The target was a putative transcriptional regulator from Paenibacillus.

Target sequence: MLIRSNLKKLIEPKGLSVRKVARDINYRLGSVQDMYNDQMERYPRELLTKLCVYLECNIGDLLVLDEEKTTEE

Starting antibody Fv, numbered sequentially along each chain: VH: QVQLVQSGAEVKKPGASVKVSCETSGYRFETHKISWVRQAPGHGLEWMGWIFALWDETNYAQKLQGRVTMTTDTSTSTAYMELRSLRSDDTAVYYCARIGNTFRRMDYWGQGTLVTVSS VL: DIQMTQSPSSVSASVGDRVTITCRASQGIDNELAWFQHKPGKAPKLLIYAASRLESGVPSRFSGSGSGTDFTLTISSLQPEDFATYYCQQTYSSQWTFGQGTRLEIK

In silico complex, binder last:
Amino acid sequence: MLIRSNLKKLIEPKGLSVRKVARDINYRLGSVQDMYNDQMERYPRELLTKLCVYLECNIGDLLVLDEEKTTEE
Amino acid sequence: QVQLVQSGAEVKKPGASVKVSCETSGYRFETHKISWVRQAPGHGLEWMGWIFALWDETNYAQKLQGRVTMTTDTSTSTAYMELRSLRSDDTAVYYCARIGNTFRRMDYWGQGTLVTVSS
Amino acid sequence: DIQMTQSPSSVSASVGDRVTITCRASQGIDNELAWFQHKPGKAPKLLIYAASRLESGVPSRFSGSGSGTDFTLTISSLQPEDFATYYCQQTYSSQWTFGQGTRLEIK
């Protein structure tokens, strides 16, 4: 059971690229890319804040506790 | 429902200042930028600047830099635009508008405030 | 500053006509362009954002296209309520600018 990033599912339906998101929130592209790929081990408070404000979502929409990995992986 | 309600019409003399208010409701005020746009009689729309309360950021149109100040009061969810050293060509309808975060779109607008500058 | 030039300055058309308005940017702005409708005594109304995305609640007869420097707004079948002035706007640079407007008159 792991906390997983939901960033991909939040931005793809909106037509937002990782590069555009990183530019719009003024945050390092590599970190947003890692968040998108669910490869980030530590979540910076600033990144989480900027993403939630930008996407108009709650932290629970962005980070989800997953009891088991999805069959998609 | 998102709503922006502006203060009433004003008549000012050249050299004076005007401060227009924009009271918002129906969303979290601090999480969106507020833009100000004006239209002088017989002219098109002119962007004046925006303010973002969450991070205390402003961005002013270059031709108005030094004459305009935008502020907010988060406790009342209200944005303000102050224009100083008024001239007759500042006569216009002044609008506030909310800026959407993801595509920088002005999606909700106030009703407009007529400011007349005459001697 | 990025200048936005609209064409034509005014157009007169009948109900049911197809109307096309163009907007040209003085430099590339990718797709960071919006279209607004403005009627006397009312606030401007957002129609199109990101060059081609229809704002919620806007009739599907409105459409936008273009990228880079050349953009169009199309009304596929003109209705009486479409009498207004139309503006394009860029948000690409830190200095936002509107086109000069196109007045649409219904015959």

Every structure and binding outcome here was computed, and none was measured at the bench.

## Candidate 1: heavy Trp55

Heavy p.Trp55Asp replaced a CDR-H2 ring that rested against target Lys50. This was predicted to weaken binding, and no reliable pose emerged. A carboxylate might seem a natural partner for lysine, but the site probably favored a broad nonpolar surface against the lysine's hydrocarbon stem.

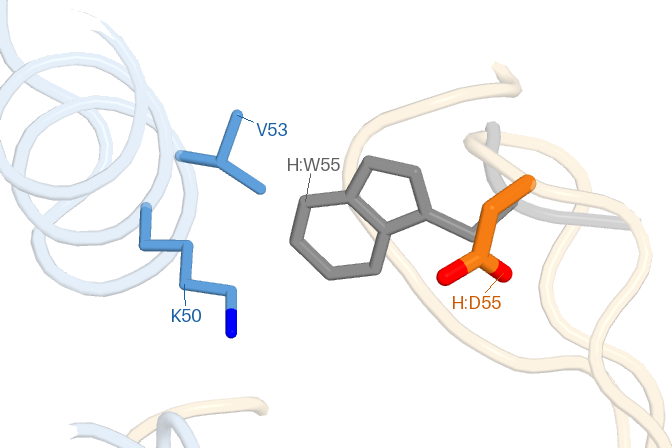
Heavy p.Trp55Asp near target Lys50 and Val53, with the old side chain in gray, the new one in orange and target residues in blue. Here and below, any dashes link polar atoms that lie close in one sampled model; only those that persist from model to model count as bonds in the text.

## Candidate 2: light Arg53

Light p.Arg53Glu reversed the charge of a CDR-L2 residue that hydrogen-bonded to the backbone of target Lys14. The replacement was predicted to be tolerated, without a gain, and was not kept. The glutamate found no lasting partner, while heavy Trp55 picked up target Thr49. The original hydrogen bond therefore looked dispensable.

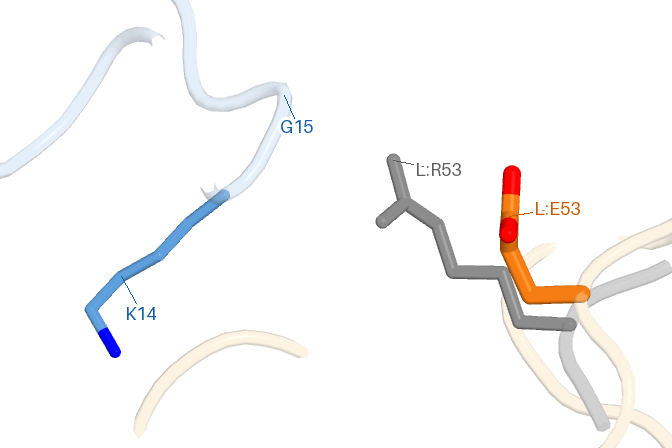
Light p.Arg53Glu beside target Lys14 and Gly15.

## Candidate 3: heavy Thr31, Leu54 and Trp55

Heavy p.Thr31Leu, p.Leu54Glu and p.Trp55Met came together. The old threonine and leucine both touched target Val53, and the tryptophan lay against target Lys50. This was a far poorer predicted binder than the starting design, and its placement was uncertain. Putting a charge beside the nonpolar valine may have hurt, although the three effects could not be separated.

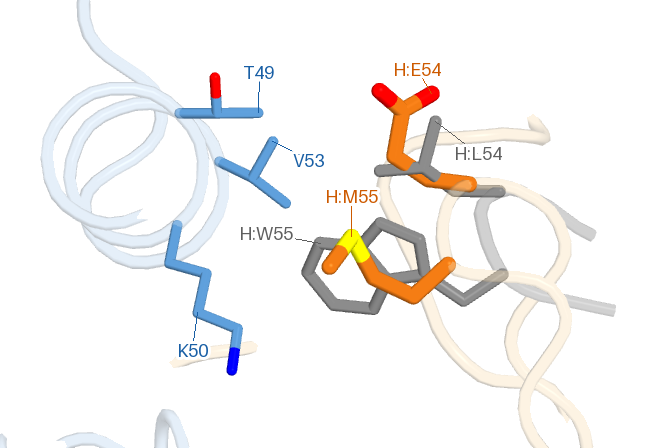
Heavy p.Trp55Met and p.Leu54Glu with target Thr49, Lys50 and Val53.

## Candidate 4: heavy Asn101

In CDR-H3, heavy p.Asn101Phe replaced an amide that hydrogen-bonded to the backbone of target Val53 and sat against target Tyr54. It was predicted to destabilize the complex greatly, leaving no trustworthy pose. A phenyl ring cannot supply that hydrogen bond, and it may also have been too bulky.

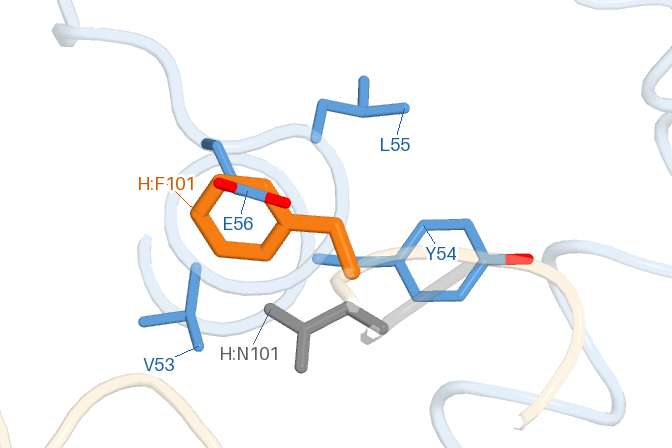
Heavy p.Asn101Phe, overlaid on the earlier design's pose, with target Val53, Tyr54, Leu55 and Glu56.

## Candidate 5: heavy Asn101, Thr102 and Arg104

Heavy p.Asn101Ile, p.Thr102Asp and p.Arg104Tyr all fell in CDR-H3. On the target, the asparagine had engaged Val53 and Tyr54, the threonine had touched Leu16 and Tyr54, and the arginine had formed a salt bridge with Asp24. The combination was predicted to be severely damaging, and no new contacts could be trusted. Lost polar bonds and a charge beside nonpolar side chains were both plausible causes.

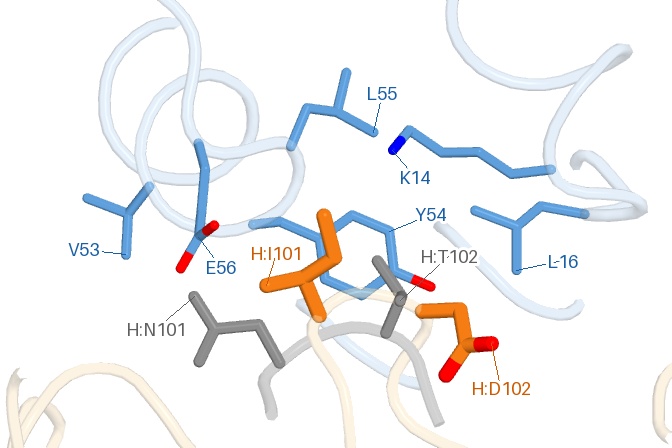
Heavy p.Asn101Ile and p.Thr102Asp near target Leu16, Val53 and Tyr54.

## Candidate 6: heavy Phe52, Trp55 and Phe103

Heavy p.Phe52Arg, p.Trp55Ile and p.Phe103Tyr changed three aromatic residues. The first had only grazed target Val53, the second had met target Lys50, and the third had lain against target Leu16 and Lys20. Predicted binding weakened sharply, with no dependable pose. Poorer nonpolar packing was a reasonable explanation, but no single replacement could be blamed.

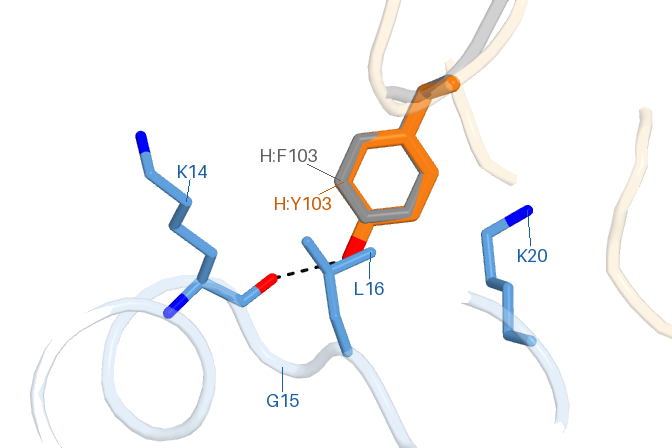
Heavy p.Phe103Tyr with target Lys14, Gly15, Leu16 and Lys20.

## Candidate 7: heavy Asn101

Heavy p.Asn101Asp put an acid in place of the amide that bonded to the target's Val53 backbone and touched its Tyr54. The result was a much poorer predicted binder that could not be placed reliably. Aspartate matches asparagine in size, so bulk was an unlikely cause. The position probably needed a neutral hydrogen-bond donor, which neither aspartate nor phenylalanine offered.

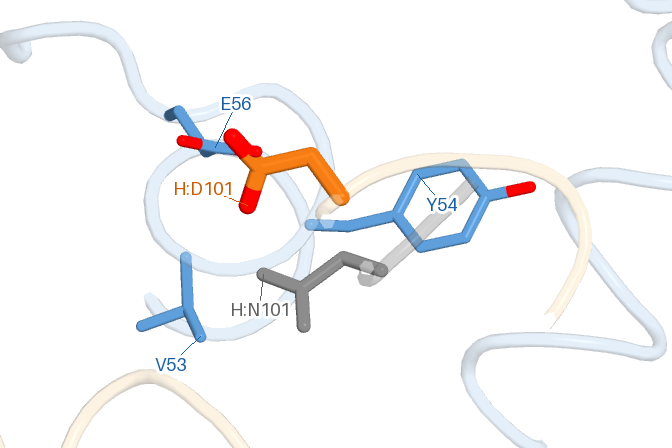
Heavy p.Asn101Asp, superimposed on the earlier design's pose, with target Val53, Tyr54 and Glu56.

## Candidate 8: heavy His32

Heavy p.His32Tyr enlarged a CDR-H1 ring that touched and hydrogen-bonded to target Glu56. Predicted binding was essentially unchanged, so the histidine stayed. Tyrosine made both interactions too, suggesting that either polar ring could serve. Elsewhere, light Glu32 came close to the similarly charged target Asp24.

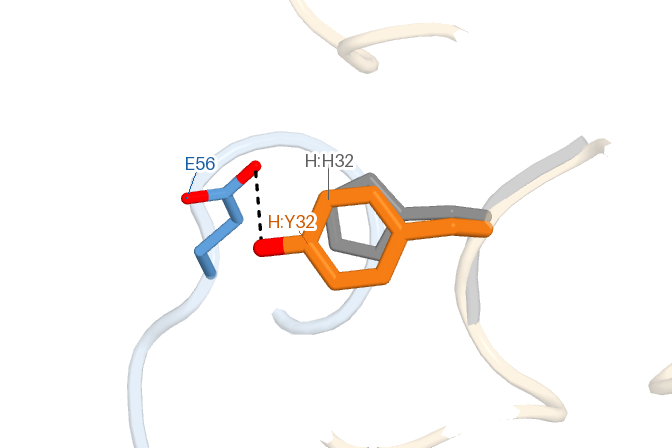
Heavy p.His32Tyr next to target Glu56.

## Candidate 9: heavy Phe52 and Asn101, light Arg53

Heavy p.Phe52Met and p.Asn101Ile were combined with light p.Arg53Tyr. The phenylalanine had brushed target Val53, while the asparagine and arginine had bonded to the target backbone at Val53 and Lys14, respectively. Together they were predicted to destabilize the complex severely, and the pose was unresolved. Earlier single replacements made loss of the asparagine the leading suspect, though this candidate did not isolate it.

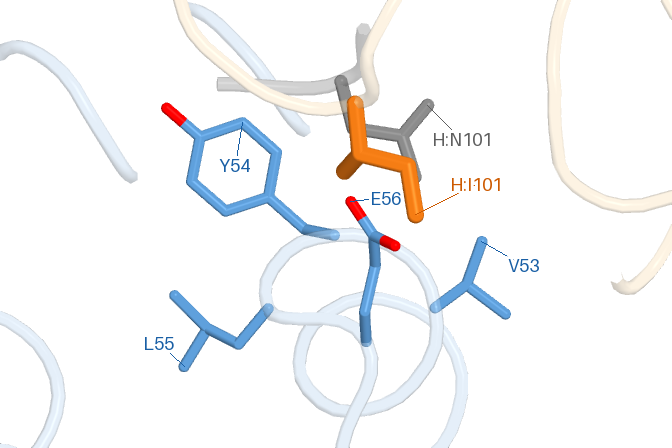
Heavy p.Asn101Ile, overlaid on the earlier design's pose, with target Val53, Tyr54, Leu55 and Glu56.

## Candidate 10: heavy Thr102

Heavy p.Thr102Met lengthened a side chain that touched target Leu16 and Tyr54. It was predicted to be advantageous, and this became the best design so far. Methionine kept both partners and reached target Lys14, probably because its flexible, nonpolar chain filled the patch more completely. Heavy Trp55 also gained target Thr49, and light Glu32 formed a salt bridge with target Lys20.

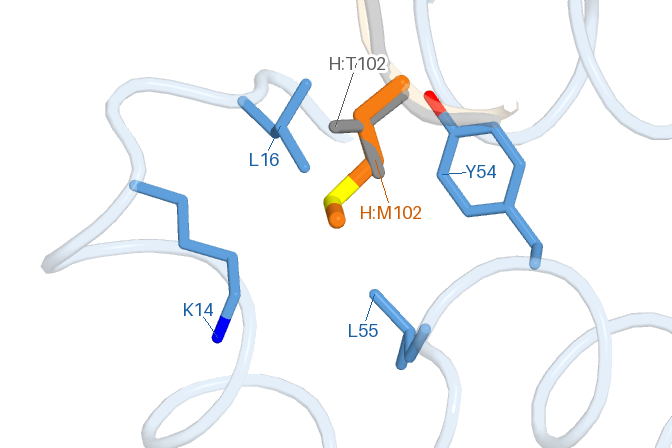
Heavy p.Thr102Met among target Lys14, Leu16, Tyr54 and Leu55.

## Candidate 11: heavy Phe103

With heavy Met102 in place, heavy p.Phe103Arg replaced the ring lying against target Leu16 and Lys20. This was a poorer predicted binder than the best design so far. Arginine kept target Leu16 and hydrogen-bonded to the target's Lys14 backbone, while heavy Met102 reached target Leu55. Those additions apparently did not offset losing the ring or bringing a positive charge near two lysines.

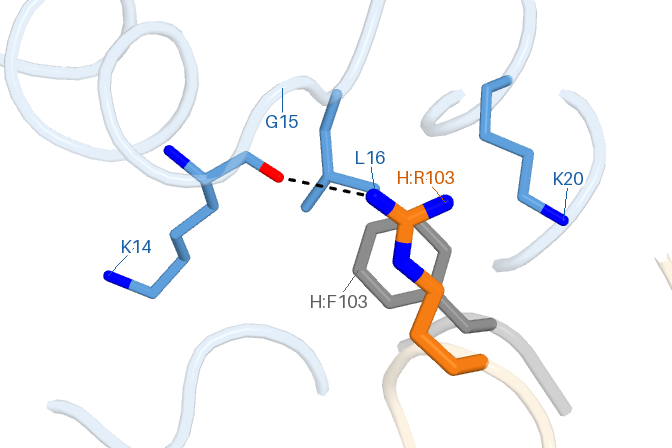
Heavy p.Phe103Arg beside target Lys14, Gly15, Leu16 and Lys20.

## Candidate 12: heavy Met102

Heavy p.Met102Ala shortened the side chain spanning target Lys14, Leu16 and Tyr54. Binding was predicted to weaken, so methionine was retained. Alanine reached only target Leu16, supporting the idea that this position rewarded coverage of the whole patch.

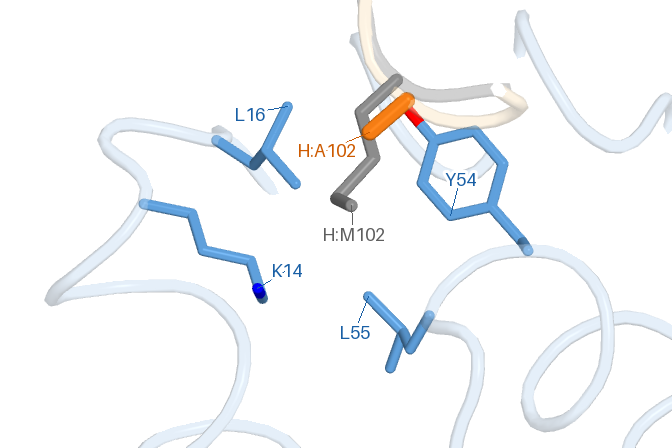
Heavy p.Met102Ala with target Lys14, Leu16, Tyr54 and Leu55.

## Candidate 13: heavy Trp55

Heavy p.Trp55Phe put a smaller ring where tryptophan met target Thr49 and Lys50. The replacement was predicted to be neutral, and the best design so far stood. Phenylalanine held both contacts, and heavy Met102 added target Leu55. A single ring seemed to provide the surface that aspartate had lacked.

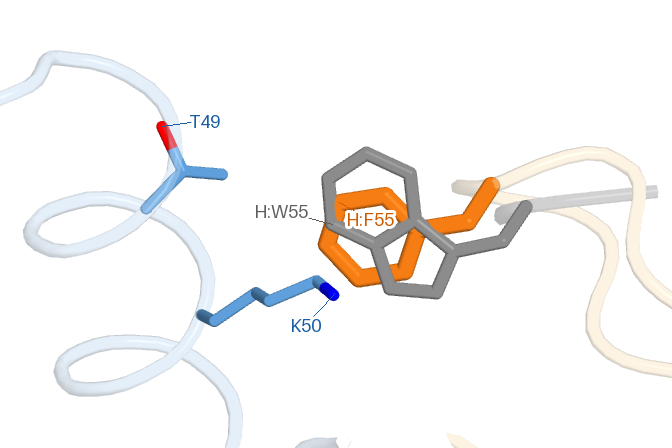
Heavy p.Trp55Phe near target Thr49 and Lys50.

## Candidate 14: heavy His32 and Phe103, light Tyr92

Heavy p.His32Asn and p.Phe103Val were joined by light p.Tyr92Lys. The histidine had hydrogen-bonded to target Glu56, the phenylalanine had touched target Leu16 and Lys20, and the CDR-L3 tyrosine had bonded through its own backbone to target Arg23. The set was predicted to be highly damaging and gave no credible pose. Reduced packing by valine or repulsion between the new lysine and target Arg23 could have contributed.

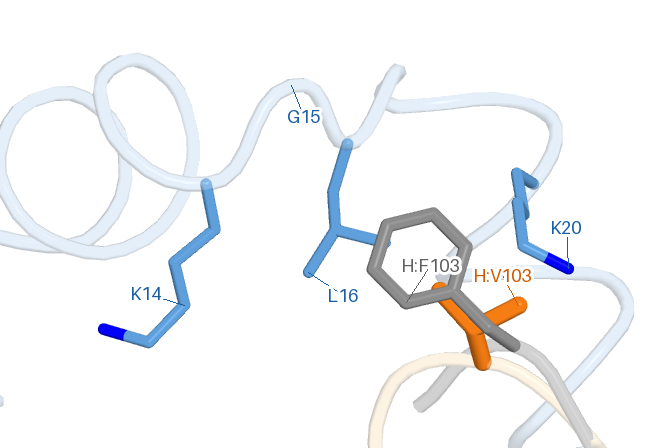
Heavy p.Phe103Val, superimposed on the earlier design's pose, with target Lys14, Gly15, Leu16 and Lys20.

## Candidate 15: light Glu32

Light p.Glu32Asp shortened a CDR-L1 acid that formed salt bridges with target Lys20 and Arg23. It was predicted to strengthen binding and was carried forward with heavy Met102. Both bridges persisted, while target Lys20 gained a hydrogen bond from light Asn31 and lost its contact with heavy Phe103. The shorter acid may have held its charge in place with less flexibility, but the contacts alone did not settle the reason.

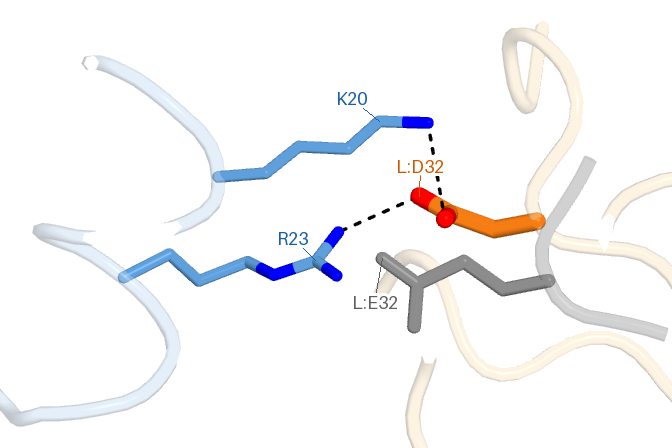
Light p.Glu32Asp with target Lys20 and Arg23.

## Candidate 16: heavy Arg104

Heavy p.Arg104Gln neutralized a residue that formed a salt bridge with target Asp24 but also lay against the positively charged target Arg23. The replacement was predicted to be tolerated, with no clear benefit, so the best design so far was unchanged.

Glutamine rested against target Asp24. Heavy Met102 reached target Leu55, the heavy Phe103 backbone bonded to target Tyr54, and light Asp32 settled against target Lys20, which lost its bond to light Asn31. Removing an attraction and a repulsion together may have roughly canceled out.

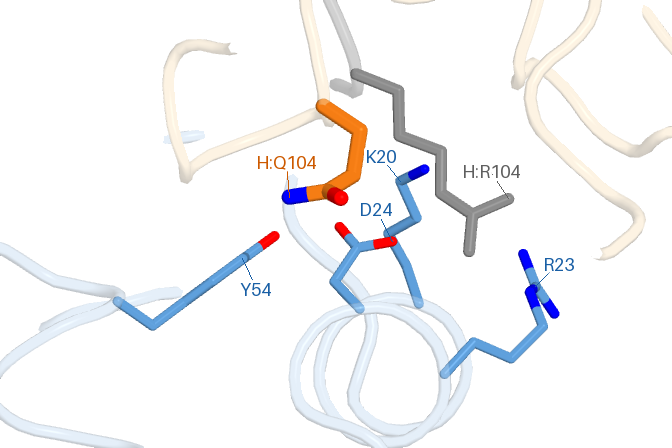
Heavy p.Arg104Gln near target Lys20, Arg23, Asp24 and Tyr54.

## Candidate 17: heavy Trp55 and Arg104, light Tyr92

Heavy p.Trp55Phe and p.Arg104Gln were combined with light p.Tyr92Phe. On the target, the tryptophan had covered Thr49 and Lys50, the arginine had paired with Asp24 while abutting Arg23, and the tyrosine had only skimmed Arg23. The combination was predicted to stabilize the complex, and all three replacements were kept.

Heavy Phe55 retained both partners, heavy Gln104 touched target Asp24, and light Phe92 lay against target Arg23 while bonding to it through its own backbone. Heavy Glu57 gained a salt bridge with target Lys50, and heavy Met102 reached target Leu55. Target Lys20 again traded its bond to light Asn31 for packing against light Asp32. Each heavy replacement had been neutral alone and the light one was never tried separately, so the gain could have come from light Phe92 or from their interplay.

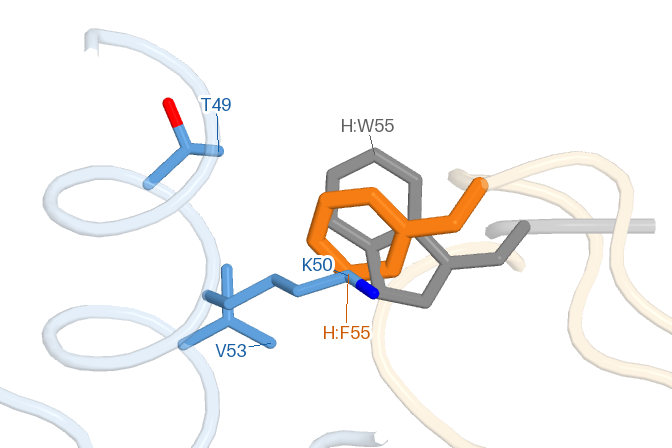
Heavy p.Trp55Phe with target Thr49, Lys50 and Val53.

Candidate 17 was the best overall, a far better predicted binder than the start, with a confidently modelled interface. It carried heavy p.Trp55Phe, p.Thr102Met and p.Arg104Gln, plus light p.Glu32Asp and p.Tyr92Phe.

Final sequence: VH: QVQLVQSGAEVKKPGASVKVSCETSGYRFETHKISWVRQAPGHGLEWMGWIFALFDETNYAQKLQGRVTMTTDTSTSTAYMELRSLRSDDTAVYYCARIGNMFQRMDYWGQGTLVTVSS VL: DIQMTQSPSSVSASVGDRVTITCRASQGIDNDLAWFQHKPGKAPKLLIYAASRLESGVPSRFSGSGSGTDFTLTISSLQPEDFATYYCQQTFSSQWTFGQGTRLEIK

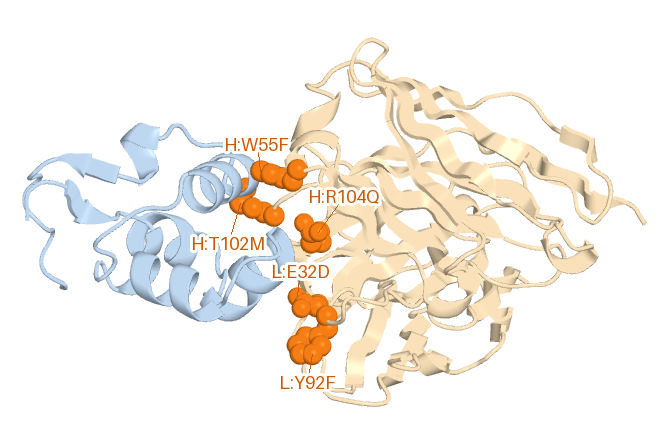
The whole final complex, with the target in pale blue, the binder in pale orange and side chains that differ from the start as orange spheres.

The predictions favored a CDR-H3 with a small neutral amide at heavy 101 for the target's Val53 backbone, a long nonpolar side chain at heavy 102 across target Lys14, Leu16, Tyr54 and Leu55, and phenylalanine at heavy 103 against target Leu16. Around these, they favored an aromatic ring at heavy 55 over target Thr49 and Lys50, and a short acid at light 32 for target Lys20 and Arg23. Heavy Gln104 and light Phe92 were favored as part of a combination, while heavy 32 and light 53 each tolerated a replacement.

The predictions argued against removing heavy Asn101, shrinking heavy 102 to alanine, or exchanging the rings at heavy 55 and 103 for charged side chains, even where an opposite charge lay close by.